# Reading the interface of a minibinder against a Phenylobacterium response regulatory domain

The target is a response regulatory domain-containing protein from Phenylobacterium, and the sequence may cover just one domain.

Target sequence: MRIMVVEDDALIALDIVGLLEDMGHEVIAEAADAPMALNFAERLTPDLALVDVRLAHDSDGGTLARKLYDRFGVRSLFLSGSITEDFRRTMVEINPIGFIDKPLTRRSLSTALASIE

The site spans two helices and the strands and loops beside them. Facing it is a 69-residue minibinder.

Starting binder: MVPGIVALLQRLRGRIEASDDLDEQKDLFIFAFNSYLAFGLNNPHGDPIPPRIAQRDLRHALRRKLAAN

Co-folded model of the target and the binder:
Amino acid sequence: MRIMVVEDDALIALDIVGLLEDMGHEVIAEAADAPMALNFAERLTPDLALVDVRLAHDSDGGTLARKLYDRFGVRSLFLSGSITEDFRRTMVEINPIGFIDKPLTRRSLSTALASIE
Amino acid sequence: MVPGIVALLQRLRGRIEASDDLDEQKDLFIFAFNSYLAFGLNNPHGDPIPPRIAQRDLRHALRRKLAAN
């Protein structure tokens, strides 16, 4: 799959991208904020976006994910140190791929991505 | 002419490849990553492909170093 990663922490992004590539996916874009992510989505048409919720809160990541879905049909897989039930409930309408708590593991990432084949 | 961010990322990759110090390698990567993001924030309408390729190559260089340990 062709995946965009939205993450502003360098070592977390290194781990995420590494795991995705090891699983045979292509990371076609790395973005740190909503403007970069939307620009990449328009130009490169990723199959999905992996979005760090912590970044999402600072850059209004729920809004980012909604725009990605509404404008480009891009579904989001959320990654966070603490995902609240309010956040899960709010995001349900944009058909999220899933929610992964940190620390990210190959198993948790593989399980979440298997849900979309 | 290579854009300034691409030249920086290429130089930092070379420094990572030449380094035998894991802490130095990680510090160089963190600096490169933050520089790449700052460039993207300040240039939202520029061509993203050359900087993304340079960042990808730099990431692969670090991953090769980490795998050797």

One target helix presents nonpolar A10, L11, L14 and V17, followed by acidic E21 and D22. The other presents M36, N39, F40 and R43, and the stretch from I28 to D33 runs between them.

All structures and binding effects here are model predictions, so experiments could disagree. Each variant is built on, and compared with, the best design so far, called the incumbent. Edits are always to the binder.

## Variant 1: L41->R and P44->H

Binder L41, in helix 2, rests against target D33, while loop residue P44 makes a backbone hydrogen bond to target N39. Both are changed together, and the predicted outcome for binding is essentially no change.

R41 forms a salt bridge with target D33, but H44 has no steady partner, and binder G46 and P48 lose target R43. Gains and losses may cancel. Neither edit is kept.

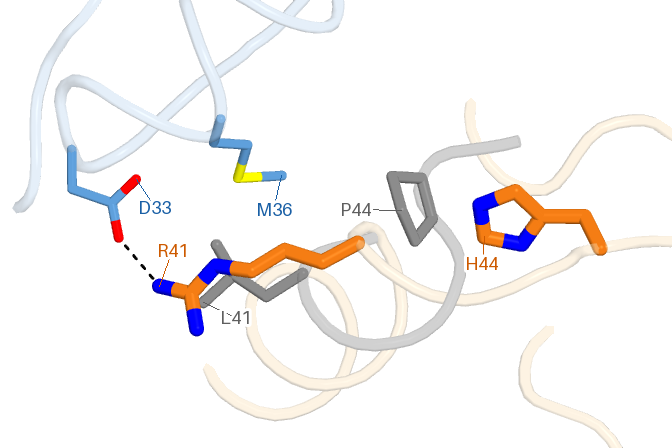
L41->R and P44->H near target D33 and M36, with the old binder overlaid on the new pose (old side chains gray, new ones orange, target residues blue). Dashes in these pictures mark polar contacts in a single prediction; a bond that most other predictions lack is treated as absent in the text.

## Variant 2: R52->F

Binder R52, in helix 3, lies against target I28 and hydrogen bonds to its backbone. Here is the call for phenylalanine: predicted binding is sharply up.

F52 contacts target I28, A29, E30 and F40. Elsewhere, binder Y36 gains target E30, and binder G46 and P48 gain target N39. An aromatic ring probably fills this space between strand and helix better than a flexible, charged chain. The edit is kept.

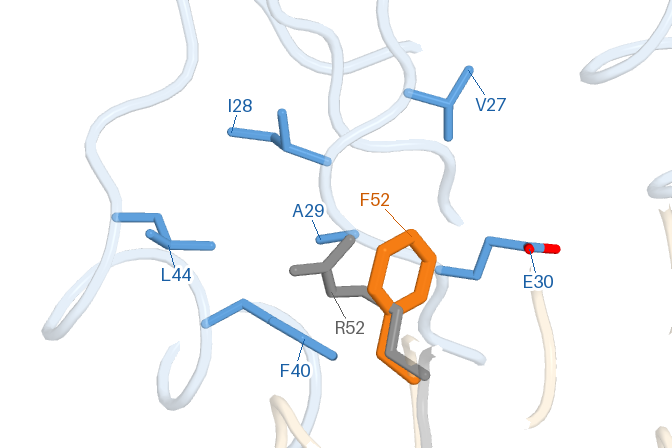
R52->F among target I28, A29, E30 and F40.

## Variant 3: L62->R

Binder L62, in helix 3, touches target L14. With arginine there, modelled binding comes out far weaker than for the incumbent.

No reliable bound arrangement emerges, so there are no new contacts to read. A plausible cause is the cost of pulling a charge out of water to sit beside leucine. L62 stays.

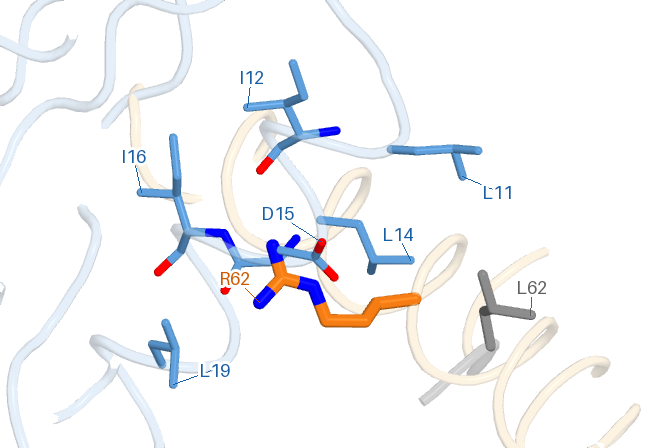
L62->R overlaid on the incumbent's pose, near target L11, L14 and D15.

## Variant 4: H60->R

Binder H60, in helix 3, hydrogen bonds to target E21. When arginine is introduced, predicted binding holds steady.

R60 turns that contact into a salt bridge. Charges pay to shed water, and binder R59 already pairs with this glutamate, which may explain the lack of benefit. H60 stays.

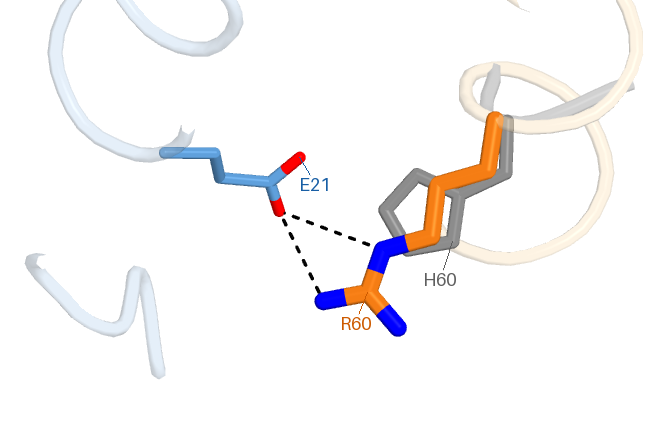
H60->R beside target E21.

## Variant 5: P48->I

Binder P48, early in helix 3, sits against target N39, F40 and R43. The isoleucine substitution is roughly neutral for computed affinity.

I48 touches target M36 and F40, and binder I49 also reaches F40. Position 48 no longer touches target N39 or R43, so this looks like an even trade. The edit is dropped.

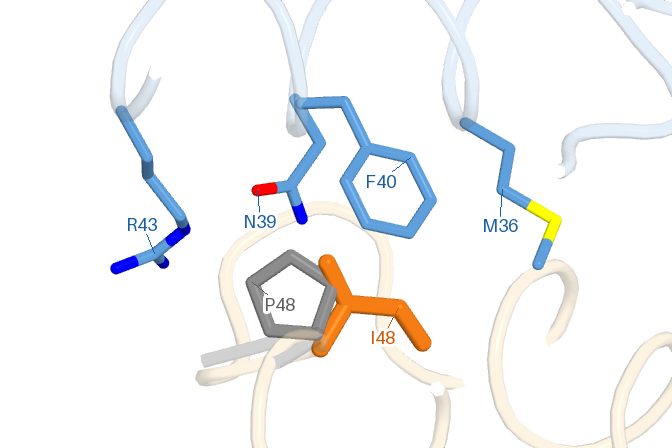
P48->I facing target M36, N39, F40 and R43.

## Variant 6: I30->L

Binder I30, in helix 2, covers target A10 and L11. The leucine variant shows reduced predicted binding.

L30 holds only target L11. Binder L37 also loses target M36, and binder H45 loses its backbone hydrogen bond to target R43. Isoleucine and leucine are isomers, so shape is the likely issue: moving the branch outward may shift how the helix sits. I30 stays.

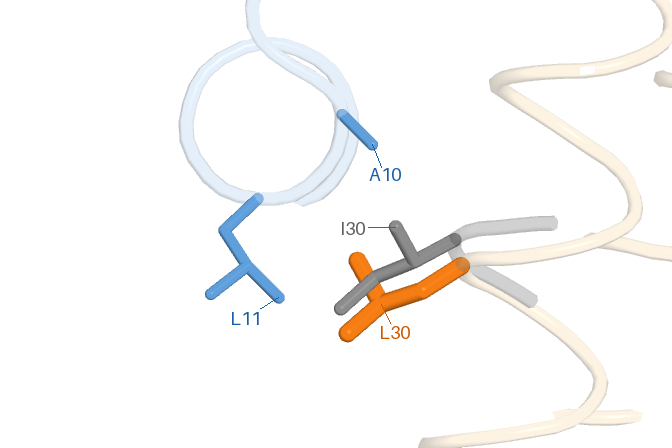
I30->L beside target A10 and L11.

## Variant 7: R59->K

Binder R59, in helix 3, lies across target L14 and V17 and forms salt bridges with E21 and E30. It is changed to lysine, and the predicted outcome for binding is a steep decline.

The binder cannot be placed with confidence, although its charge is unchanged. Arginine's broad guanidinium group can probably span both glutamates in a way that lysine's single amine cannot. R59 stays.

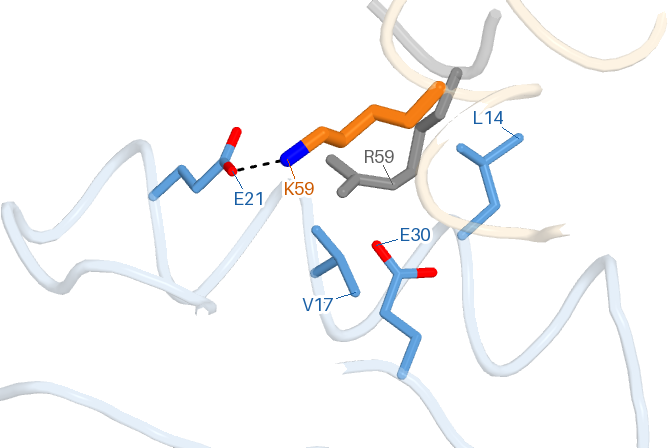
R59->K with target L14, V17, E21 and E30.

## Variant 8: F29->W

Binder F29, in helix 2, presses against target A10 and L14. The call for tryptophan is that modelled binding is far down.

The bound geometry is too uncertain to interpret. The larger indole may simply not fit where the two helices meet. F29 stays.

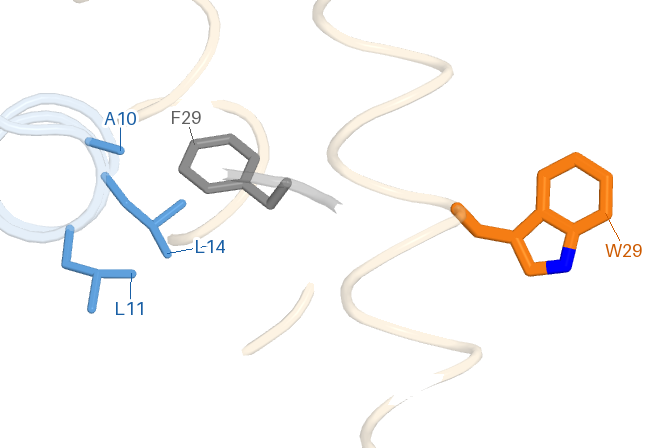
F29->W overlaid on the incumbent's pose, near target A10, L11 and L14.

## Variant 9: F52->M

Binder F52 spans target I28, A29, E30 and F40. With methionine, predicted binding comes out weaker than for the incumbent.

M52 retains only target A29 and F40. Binder D47 and R63 gain salt bridges to target R43 and E21 respectively, but binder Y36, L37 and P44 lose contacts. Being nonpolar seems insufficient here, and the ring's breadth probably matters. F52 stays.

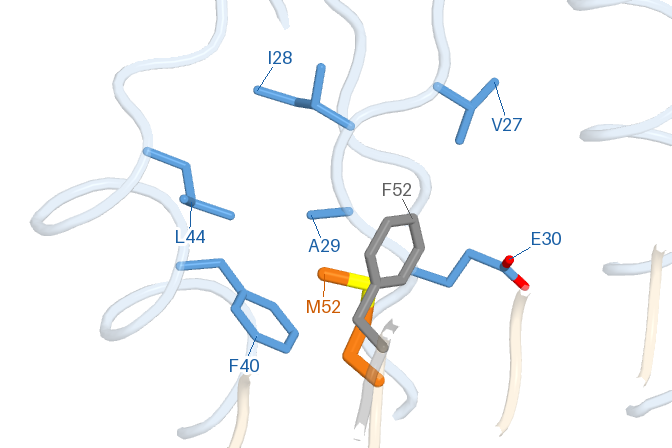
F52->M among target I28, A29, E30 and F40.

## Variant 10: L37->M

Binder L37, in helix 2, contacts target D8, A32 and M36. When methionine goes into the incumbent, computed binding improves.

M37 gives up target D8, keeps A32 and M36, and adds E30 and A31, while binder R63 slips off target L14. The unbranched, flexible chain likely settles along the target strand more closely than leucine can. The edit is kept.

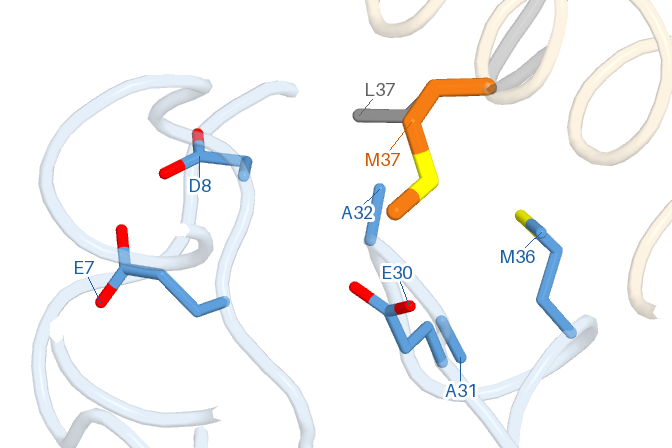
L37->M near target D8, E30, A31, A32 and M36.

## Variant 11: G46->V

Binder G46, in the loop, makes a backbone hydrogen bond to target N39. The valine substitution is about neutral for predicted affinity.

V46 makes the same bond, and its side chain finds no partner, which probably explains the indifference. The incumbent is unchanged.

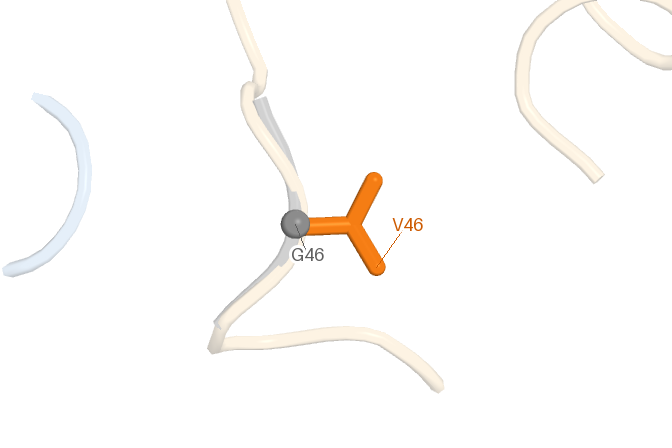
G46->V, with no target residue close enough to draw.

## Variant 12: R59->V and L62->K

Binder R59 and L62 both touch target L14, and R59 also engages target V17, E21 and E30. The double variant shows greatly reduced predicted binding.

No trustworthy complex emerges. Valine cannot form salt bridges, and lysine brings charge to a nonpolar contact. Either could be responsible, and this variant cannot separate them. Both are dropped.

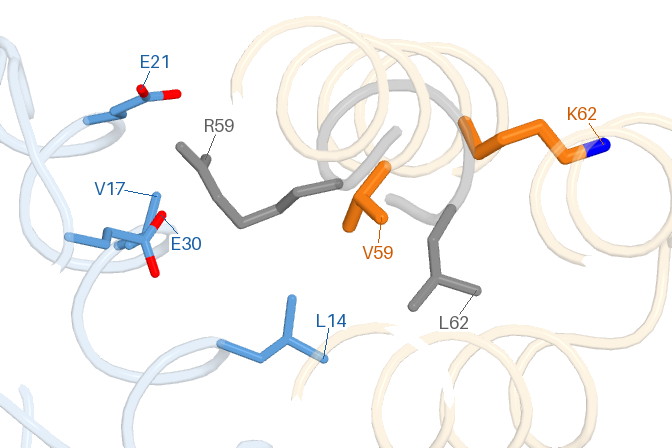
R59->V and L62->K with target L14, V17, E21 and E30.

## Variant 13: G46->V and P48->L

Binder G46 makes a backbone hydrogen bond to target N39, and binder P48 meets target N39, F40 and R43. Both are changed, and the expected outcome for binding is an improvement.

V46 keeps its bond, and L48 contacts target M36, N39 and F40. Binder L41, P44 and I49 gain target A32, P35 and R43 respectively. Valine alone is neutral on this same incumbent, which points to leucine, possibly in cooperation with valine. Its shape may suit this helix face better than proline or isoleucine. Both edits are kept.

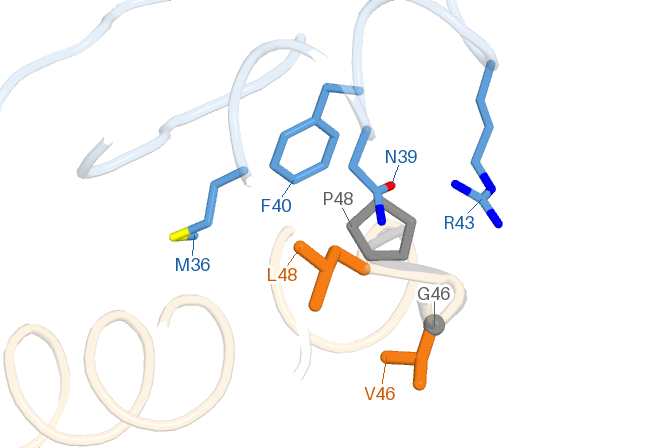
G46->V and P48->L near target M36, N39, F40 and R43.

## Variant 14: R59->Y

Binder R59 still covers target L14 and V17 while pairing with E21 and E30. With tyrosine, modelled binding comes out weaker than for the incumbent.

Y59 preserves the nonpolar contacts and hydrogen bonds to the backbone of target G18. Binder F52 gains target V27, and binder R56 gains target E26 and V27. These additions apparently do not repay the lost glutamate pairing. R59 stays.

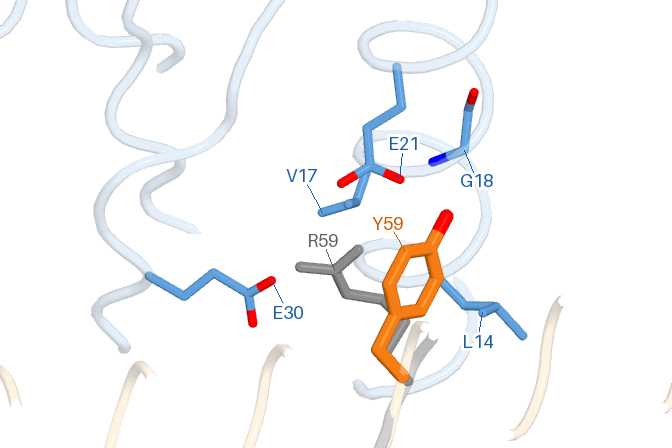
R59->Y with target L14, V17, G18, E21 and E30.

## Variant 15: P44->W

Binder P44 touches target P35 and makes a backbone hydrogen bond to target N39. When tryptophan is introduced, predicted binding declines.

W44 makes the same contacts, so they do not explain the result. P44 stays.

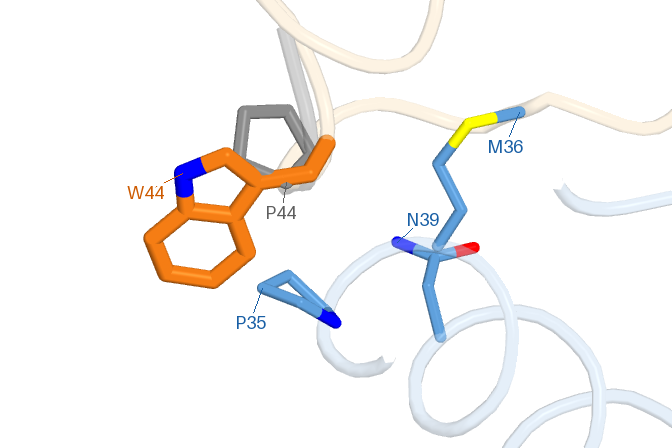
P44->W near target P35, M36 and N39.

## Variant 16: L62->Y

Binder L62 leans on target L14. The tyrosine substitution enhances predicted affinity.

Y62 keeps that partner, binder R63 regains it, and binder K26 reaches target L11, though binder L41 loses target H57. A broad, uncharged ring may cover this nonpolar patch better, without the penalty suspected for arginine or lysine. The edit is kept.

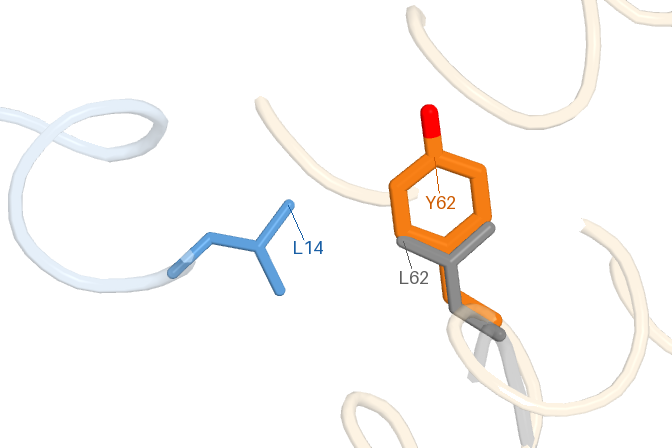
L62->Y beside target L14.

## Variant 17: I30->V

Binder I30 rests on target A10 and L11. The valine variant shows essentially unchanged computed binding.

V30 holds both contacts, and binder Y36 gains packing against target E30. Valine branches at the beta carbon, as isoleucine does and leucine does not, which may be why it is tolerated. I30 stays.

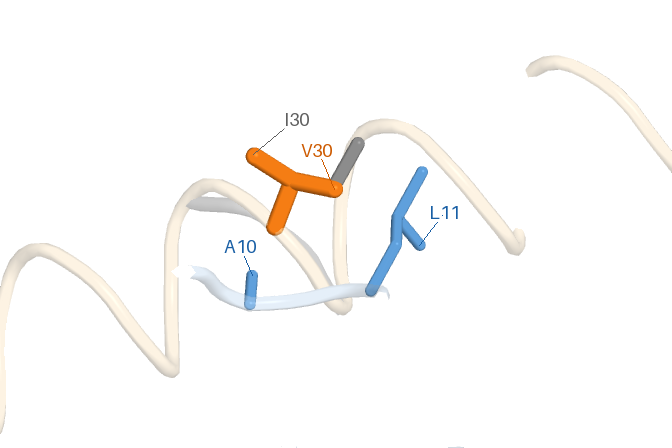
I30->V beside target A10 and L11.

## What this target wants from a binder

The best design is variant 16, carrying L37->M, G46->V, P48->L, R52->F and L62->Y. It is predicted to bind far better than the start, with a confidently modelled interface.

Final binder: MVPGIVALLQRLRGRIEASDDLDEQKDLFIFAFNSYMAFGLNNPHVDLIPPFIAQRDLRHAYRRKLAAN

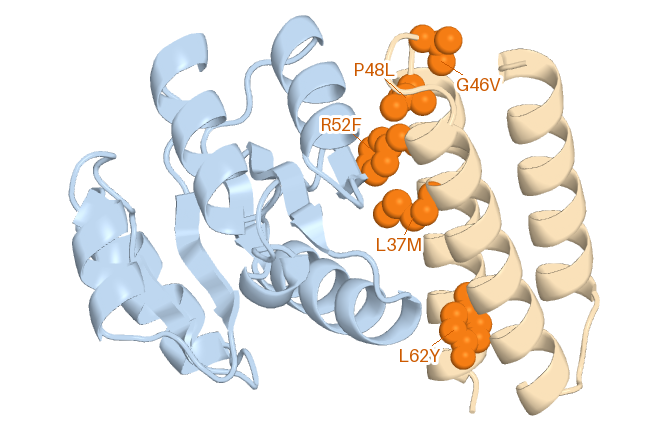
The final complex, with the target pale blue, the binder pale orange and side chains that differ from the start as orange spheres.

Along the target's strand and its M36 to F40 face, the predictions favor well-fitted nonpolar binder side chains: phenylalanine at 52, which gives the largest gain, methionine at 37, and leucine at 48, tested only alongside valine at 46. The binder loop adds backbone hydrogen bonds to target N39 and R43.

Against target A10, L11 and L14, they favor phenylalanine at binder position 29, a beta-branched residue at 30 and tyrosine at 62. Binder F33 also sits against that helix but is untested. Position 59 prefers arginine, which combines nonpolar contact with salt bridges to target E21 and E30.

The predictions argue against replacing binder R59, even with lysine, and against positive charge at 62, tryptophan at 29 or 44, leucine at 30 and methionine at 52. Variants adding salt bridges at 41 or 60 bring no clear computed gain, so shape appears more rewarding here than extra charge.